An antibody against this site on the DUF3248 domain-containing protein faces a mixed chemical problem. Nonpolar side chains on helices and strands lie beside charged groups and an exposed stretch of backbone, so the binder must cover greasy surface without leaving buried polar groups unpaired.

Target sequence: MDDTLRHQIDLAAFPADVQVTHVPGPGVVLRATREGRGLELQVTPDAQRIYGEGPALSAALAQLKQAAAQGLPEAHPDGSFERLVFIGD

Starting antibody Fv: VH: QVQLVQSGAEVKKPGASVKVSCKGSGYTFDDGLIHWVRQAPGQRLEWIGEIAEYYGKPKYNQKFKGRVTLTVDISASTAYMELSSLRSEDTAVYYCARRSPDAPPGSGFAIWGQGTLVTVSS VL: DVVMTQSPLSLPVTPGEPASISCRSSQSSGSRYGLGKLNWYLQKPGQSPQLLIYGDSNRASGVPDRFSGSGSGTDFTLKISRVEAEDVGVYYCMQSQQHPRTFGQGTKVEIK

Computed backbone of the complex, before any changes:
Amino acid sequence: MDDTLRHQIDLAAFPADVQVTHVPGPGVVLRATREGRGLELQVTPDAQRIYGEGPALSAALAQLKQAAAQGLPEAHPDGSFERLVFIGD
Amino acid sequence: QVQLVQSGAEVKKPGASVKVSCKGSGYTFDDGLIHWVRQAPGQRLEWIGEIAEYYGKPKYNQKFKGRVTLTVDISASTAYMELSSLRSEDTAVYYCARRSPDAPPGSGFAIWGQGTLVTVSS
Amino acid sequence: DVVMTQSPLSLPVTPGEPASISCRSSQSSGSRYGLGKLNWYLQKPGQSPQLLIYGDSNRASGVPDRFSGSGSGTDFTLKISRVEAEDVGVYYCMQSQQHPRTFGQGTKVEIK
Repeated sequence: MDDTLRHQIDLAAFPADVQVTHVPGPGVVLRATREGRGLELQVTPDAQRIYGEGPALSAALAQLKQAAAQGLPEAHPDGSFERLVFIGD
Repeated sequence: QVQLVQSGAEVKKPGASVKVSCKGSGYTFDDGLIHWVRQAPGQRLEWIGEIAEYYGKPKYNQKFKGRVTLTVDISASTAYMELSSLRSEDTAVYYCARRSPDAPPGSGFAIWGQGTLVTVSS
Repeated sequence: DVVMTQSPLSLPVTPGEPASISCRSSQSSGSRYGLGKLNWYLQKPGQSPQLLIYGDSNRASGVPDRFSGSGSGTDFTLKISRVEAEDVGVYYCMQSQQHPRTFGQGTKVEIK
């Protein structure tokens, strides 16, 4: 995990019971988890180009934090999580 | 008060180009996208593309590939849409739109310009 | 492109009665648990569109609570619990899950 990415995740200040990690995938893929529930949000290479890498990441983290506050979906039976795509607005 | 104000109606001949402006006020051009949407008579709304207000980087609907250009002049708080090689089926009302500055990304288009009628006739 | 299909296309209503509008997408949005990117707009006669619902079910600021959105996957619904005269116009759903962003055909709501 990139030290810059970890710092940006820390600055987003997720609730203590939510873990946020970087997982493999095109662009940047973030995973938020809580007690066996979780959601992945992919920041596409296009979104990074349009917004800039830092701003795209910041906006995606804000959206993921809001999703965690609303309620994270259950994991799939195979242990994987639903992945949504951040394309900006 | 947050507003998007568009330039006035245009009448064009086939093959010409049109450039529509969209001026923002009541907020700072820096963290959002300006979306462009059109509506031909009796037809659904159609998304044309989007441009980052600050970075000026566009994303286009492939349907308009090569004919549309989106730009931003930050100092004027104004976005522009230029559509070239006009055809009669490009006759439509053209809107600019954005999310509320108070809302996070993904919150839908809460702010719309008043629309600009572009008529393409021979 | 994701095709959004609305039903019905025309909806005559009596004031005070409920109304329901369906929107279906040709591709799953992948949204479950209310975390989708399906928006609803109202275009009143002679006006620009106005945002009603975003993220499947969230009411935009200033939108009355008689409007509600629901659904997930490919099937979404906008409900008006008691239609008022000022609710007439064309309602559009829009998906923002992938580019290009696409709208439904519109549902014209009018007083019968």

All structures and binding outcomes here are computed predictions, with nothing measured experimentally. Binder residues carry H: or L: for the heavy or light chain, and target residues have no prefix. Numbering runs sequentially along each chain and follows no antibody scheme. Each candidate is built on and compared with the current lead, initially the starting design.

## Candidate 1

L:Tyr33→Trp, in CDR-L1, ranks about level with the current lead. The tyrosine rests against Pro73, while the larger indole also reaches Leu39, Glu82 and Leu84, and the L:Gly34 backbone gains a hydrogen bond to Gln66. The extra contact brings no clear predicted benefit, and tyrosine stays.

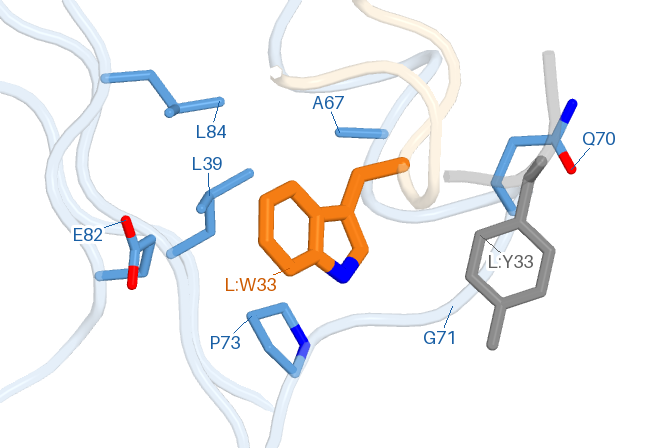
L:Tyr33→Trp, with the old side chain in gray, the new one in orange, and target residues including Leu39, Pro73 and Leu84 in blue. Here and below, any dashes link polar atoms that lie close in one sampled model; only those that persist from model to model count as bonds in the text.

## Candidate 2

H:Arg99→Asn, in CDR-H3, ranks worse. Arginine lies against Asp89 and forms a salt bridge with it. The variant has no reliable modelled pose, but a short, neutral amide presumably cannot replace that charge pair.

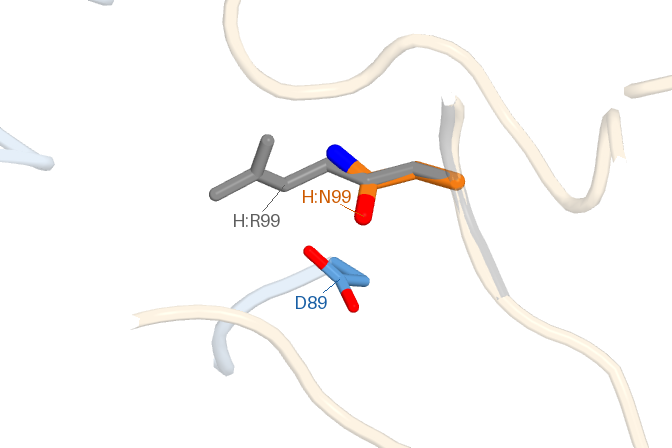
H:Arg99→Asn beside Asp89, overlaid on the earlier pose.

## Candidate 3

L:Gly30→Ser leaves the ranking essentially unchanged and is not kept. This CDR-L1 glycine only grazes Glu82 and Leu84. A peripheral position may explain the tolerance, though the serine's placement is uncertain.

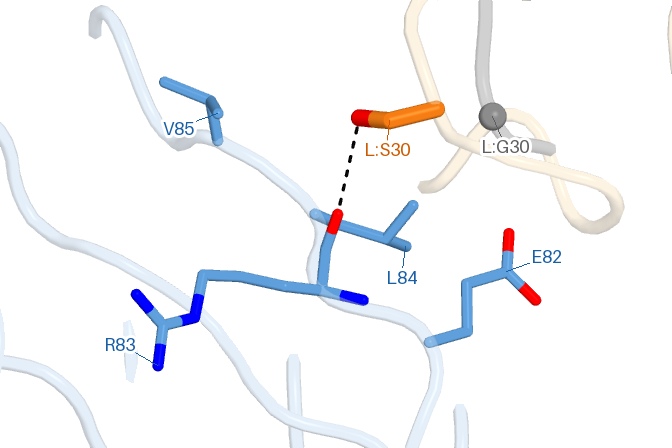
L:Gly30→Ser with Glu82, Arg83, Leu84 and Val85.

## Candidate 4

Together, H:Lys57→Leu and H:Gly106→His rank worse. In the current lead, the CDR-H2 lysine leans on Ile50, and the CDR-H3 glycine skims Gly88 and Asp89. Without a dependable structure for the variant, neither substitution can be singled out.

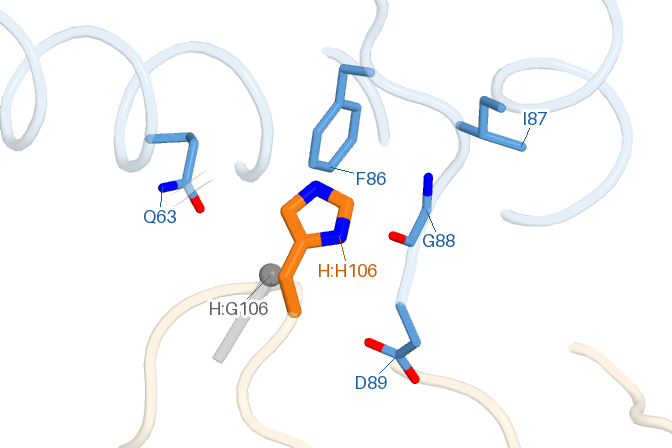
H:Gly106→His with Gln63 and the stretch from Phe86 to Asp89.

## Candidate 5

The combination of H:Tyr55→Phe, L:Lys37→Tyr and L:Ser96→Glu ranks worse. H:Tyr55, in CDR-H2, contacts Tyr51 and Pro55, while both light-chain residues sit loosely near Ile87. L:Ser96 is also close to Asp89, so a glutamate there might be repelled, but the new arrangement is too uncertain to confirm this.

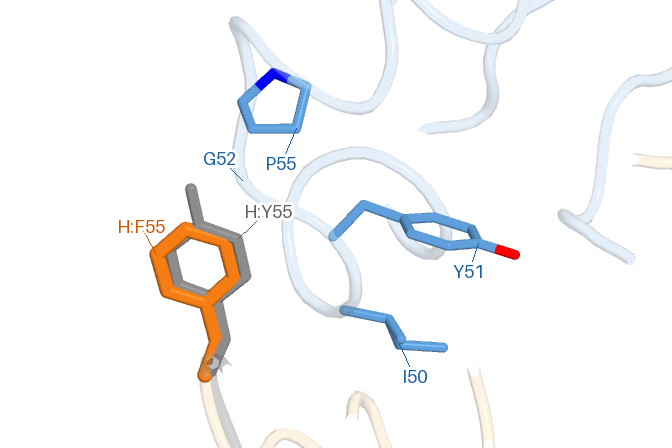
H:Tyr55→Phe near Ile50, Tyr51 and Pro55, overlaid on the earlier pose.

## Candidate 6

With H:Leu33→His and H:Lys59→His, the design ranks worse. The CDR-H1 leucine touches Tyr51 and Asp89, and the CDR-H2 lysine lies along Ile50 while forming a salt bridge with Asp46. A mostly neutral histidine would probably weaken that bridge, although no trustworthy pose emerges.

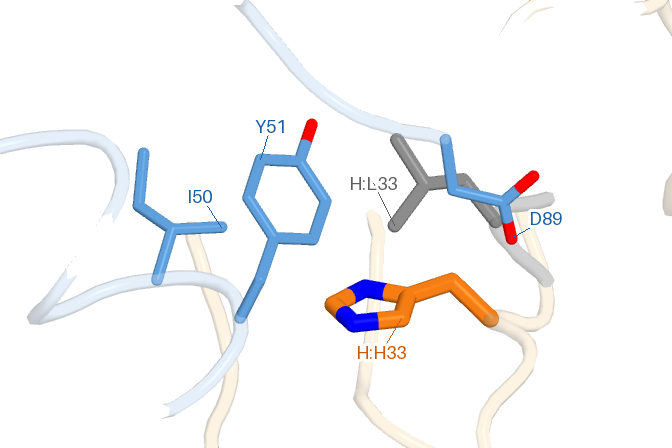
H:Leu33→His with Ile50, Tyr51 and Asp89.

## Candidate 7

H:Glu50→Asp, H:Gly106→Asp and L:Lys37→His jointly rank worse. All three original residues make only glancing contact with the segment from Ile87 to Asp89. Adding an acid and removing a lysine near Asp89 could be electrostatically unfavorable, but the variant cannot be placed with confidence.

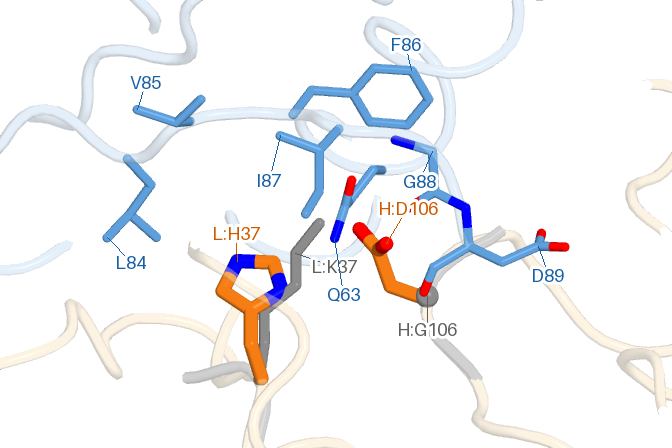
H:Gly106→Asp and L:Lys37→His near Gln63, Ile87 and Asp89, overlaid on the earlier pose.

## Candidate 8

H:Ala52→Gly and H:Pro58→Ala, both in CDR-H2, rank far better, and this candidate becomes the current lead. Glycine gives up most of the alanine's contact with Ile50. Position 58, previously just brushing Arg49 and Ile50, now makes a backbone hydrogen bond to Arg49. Elsewhere, H:Leu33 reaches Ile50 and the L:Gly34 backbone bonds to Gln66, while H:Arg99 loses packing against Asp89 but keeps its salt bridge.

Replacing proline frees a backbone NH and relaxes the chain, and glycine makes room, so the loop may settle more comfortably against the helix. This candidate does not separate the two contributions.

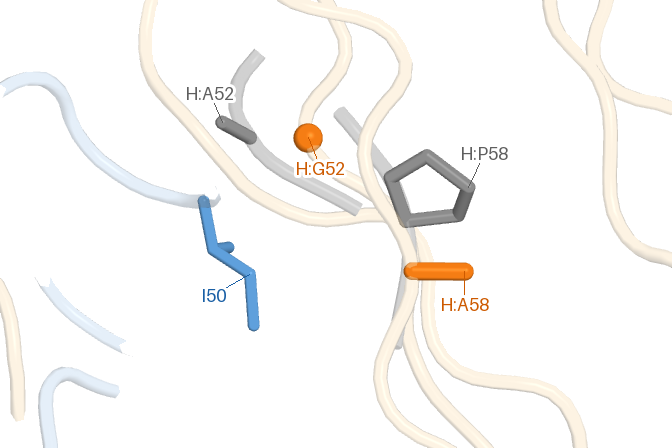
H:Pro58→Ala and H:Ala52→Gly around Ile50.

## Candidate 9

Pairing L:Lys37→His with L:Ser96→Trp ranks far worse. Histidine touches Ile87 but lacks the lysine's hydrogen bond to its backbone. Tryptophan, in CDR-L3, presses against Gly88 and Asp89, where serine made little contact. The hydrogen bonds from H:His35 to Asp89 and from L:Arg101 to the Gly88 backbone also disappear. CDR-H3 gains contacts, but these apparently do not make up for the disturbed polar network.

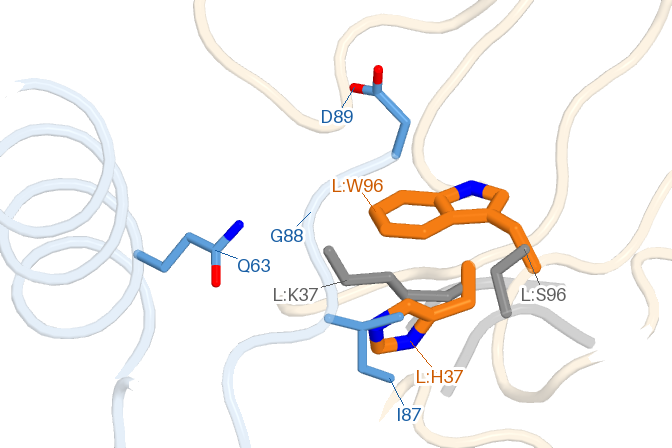
L:Ser96→Trp and L:Lys37→His with Gln63, Ile87, Gly88 and Asp89.

## Candidate 10

H:Lys57→Tyr plus H:Gly106→Arg ranks far worse. Tyrosine covers Arg49 and Ile50 as lysine does. Arginine extends toward Gln63 and Gln66 without finding a firm partner, even in nearby Asp89, and L:Arg101 loses its bond to the Gly88 backbone. Crowding near the end of the target chain is a plausible cause, though not an isolated one.

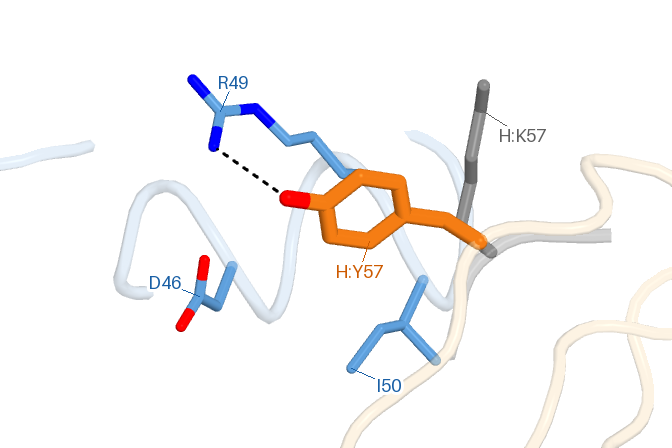
H:Lys57→Tyr with Asp46, Arg49 and Ile50.

## Candidate 11

When H:Lys57→Tyr is combined with L:Leu35→Val, the result ranks worse. Tyrosine again preserves the contacts with Arg49 and Ile50. In CDR-L1, leucine spans Gln63, Gln66 and Ala67, whereas the shorter valine reaches only Gln63. Reduced coverage of this helix may contribute, despite a new contact between H:Pro105 and Ala59.

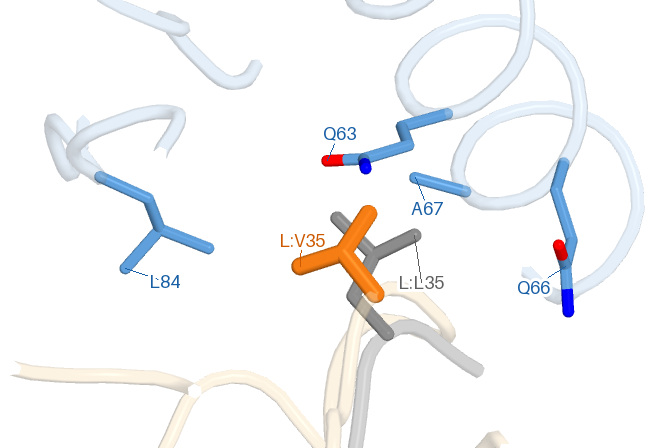
L:Leu35→Val with Gln63, Gln66, Ala67 and Leu84.

## Candidate 12

A design carrying H:Leu33→Lys and H:Lys57→Val ranks far worse. The leucine sits among Ile50, Tyr51 and Asp89, and the original lysine lies across Arg49 and Ile50. Burying a charge at H:33 or shortening H:57 could each be costly, but there is no reliable pose to decide between them.

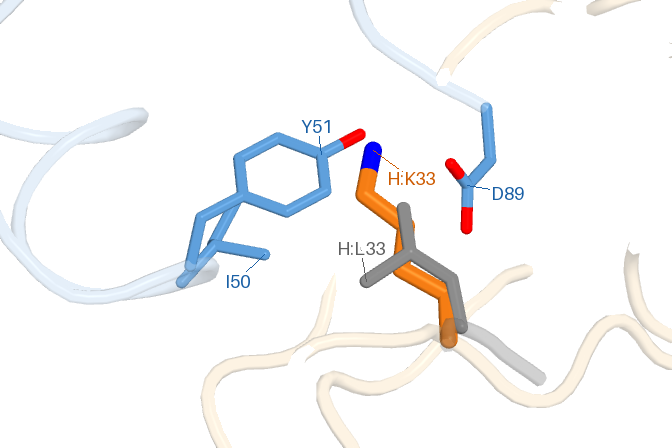
H:Leu33→Lys with Ile50, Tyr51 and Asp89.

## Candidate 13

H:Gly106→His with L:Arg101→Ser ranks worse. Histidine adds packing and a hydrogen bond at Gln63, which glycine does not offer. However, serine in CDR-L3 has no stable target contact to replace the arginine's bond to the Gly88 backbone, and L:Lys37 releases the Ile87 backbone. Those losses seem to outweigh the gains, which include new contacts from H:His35 and L:Ser96 to Asp89.

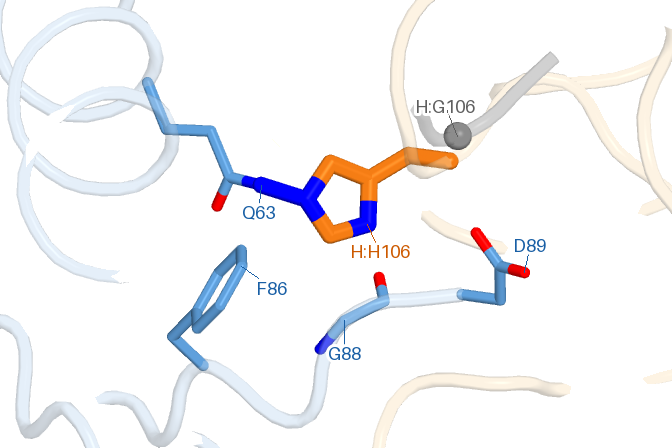
H:Gly106→His with Gln63, Phe86, Gly88 and Asp89.

## Candidate 14

On its own, H:Arg99→His ranks far worse. Histidine touches Asp89 and hydrogen-bonds to it, but the salt bridge is gone, as is the bond from L:Arg101 to Gly88. Taken with the asparagine variant, this suggests that the position needs arginine's charge and reach, and that polarity alone is insufficient.

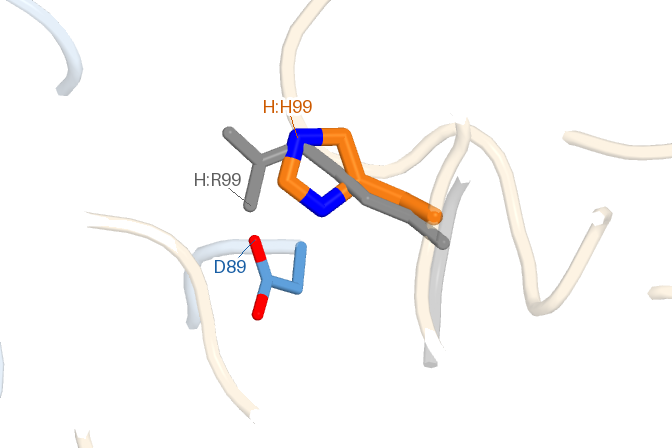
H:Arg99→His beside Asp89.

## Candidate 15

H:Leu33→Ser, H:Gly52→Ser and L:Gly34→Ser together rank better, and all three pass into the current lead. H:Ser33 keeps only Tyr51 of the leucine's partners, H:Ser52 meets Ile50 more closely than glycine, and L:Ser34 loses the backbone bond to Gln66.

Around them, H:Glu50 now lies against Ile50 and hydrogen-bonds to Tyr51, and H:His35 packs against Asp89. Contacts lapse between H:Tyr55 and Tyr51, L:Tyr33 and Glu82, and L:Lys37 and Ile87. A smaller residue at H:33 may let its neighbors engage, but the gain can only be assigned to the group.

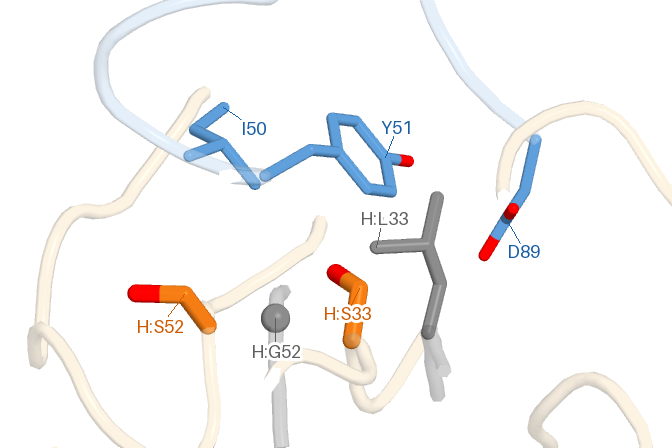
H:Leu33→Ser and H:Gly52→Ser with Ile50, Tyr51 and Asp89.

## Candidate 16

The reversion H:Ser52→Gly ranks better and is carried forward. Direct contact with Ile50 fades, while H:Tyr55 regains Tyr51 and L:Leu35 leaves Gln63. This single substitution shows a predicted preference for glycine over serine, perhaps because its size or backbone freedom helps position H:Tyr55. It also implies that the previous candidate improves in spite of H:Ser52.

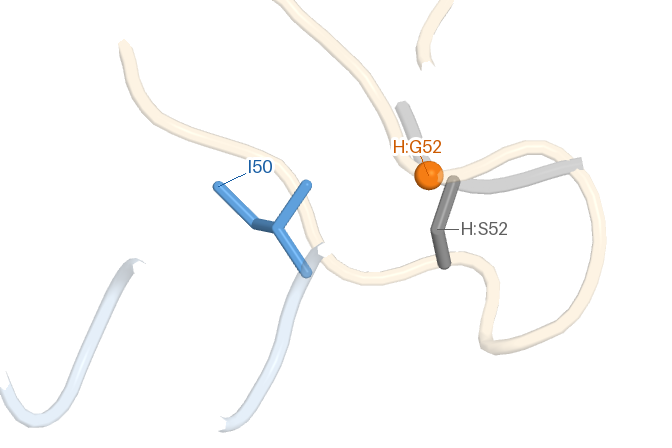
H:Ser52→Gly beside Ile50.

## Candidate 17

With H:Tyr55→Asp, the design ranks far worse. The ring's packing against Tyr51 and Gly52 is exchanged for a salt bridge with Arg49, which also ends up near the like charge of H:Lys57. Although L:Asp56 gains a bond to Gln66, H:Ser33 loses Tyr51, H:Glu50 loses Ile50, and H:His35 loses its bond to Asp89. The new ion pair appears a poor substitute for aromatic packing that supports the surrounding interface.

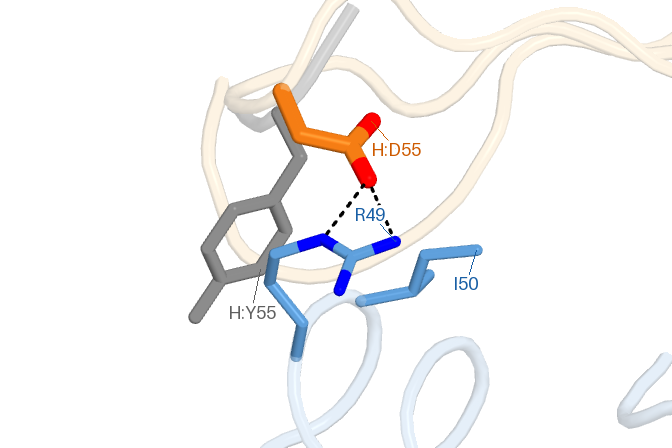
H:Tyr55→Asp near Arg49 and Ile50, with the old binder overlaid on the new pose.

## What the target wants

The best design overall is candidate 16, which ranks far better than the start and has a confidently predicted interface. Its net substitutions are H:Leu33→Ser, H:Ala52→Gly, H:Pro58→Ala and L:Gly34→Ser.

Final sequence: VH: QVQLVQSGAEVKKPGASVKVSCKGSGYTFDDGSIHWVRQAPGQRLEWIGEIGEYYGKAKYNQKFKGRVTLTVDISASTAYMELSSLRSEDTAVYYCARRSPDAPPGSGFAIWGQGTLVTVSS VL: DVVMTQSPLSLPVTPGEPASISCRSSQSSGSRYSLGKLNWYLQKPGQSPQLLIYGDSNRASGVPDRFSGSGSGTDFTLKISRVEAEDVGVYYCMQSQQHPRTFGQGTKVEIK

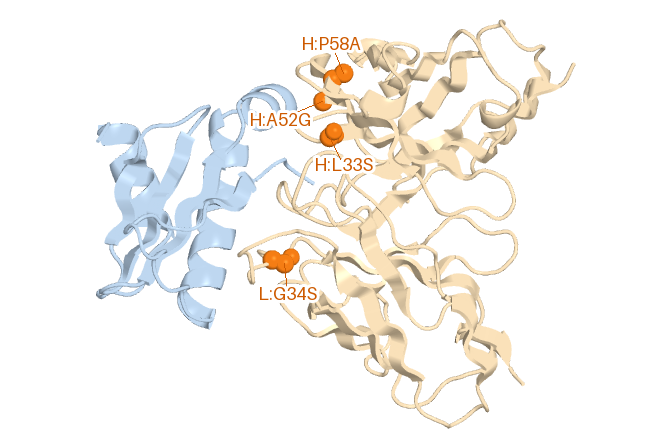
The final complex, with the target in pale blue, the binder in pale orange, and side chains that differ from the start as orange spheres.

The predictions favor a positively charged, hydrogen-bonding cradle for Ile87 through Asp89. H:Arg99 supplies the salt bridge and H:His35 a hydrogen bond, while L:Lys37, L:Ser96 and L:Arg101 hold the target backbone. Every candidate that adds bulk or acid at H:Gly106 or L:Ser96 ranks lower, though always alongside other substitutions.

Around Ile50 and Tyr51, the favored arrangement is an aromatic H:Tyr55 and a hydrogen-bonding H:Glu50, with glycine at H:52 and, on less direct evidence, small residues at H:33 and H:58. H:Lys57 and H:Lys59 flank this patch, the latter paired with Asp46. In CDR-L1, L:Tyr33 and L:Leu35 cover nonpolar surface near Pro73 and Leu84, and tryptophan is tolerated at L:33 in the starting design.

The clearest things to avoid are removing the charge at H:99 and trading the ring at H:55 for an acid. Added contacts do not by themselves improve predicted binding, especially when they displace the hydrogen bonds around Ile87 through Asp89.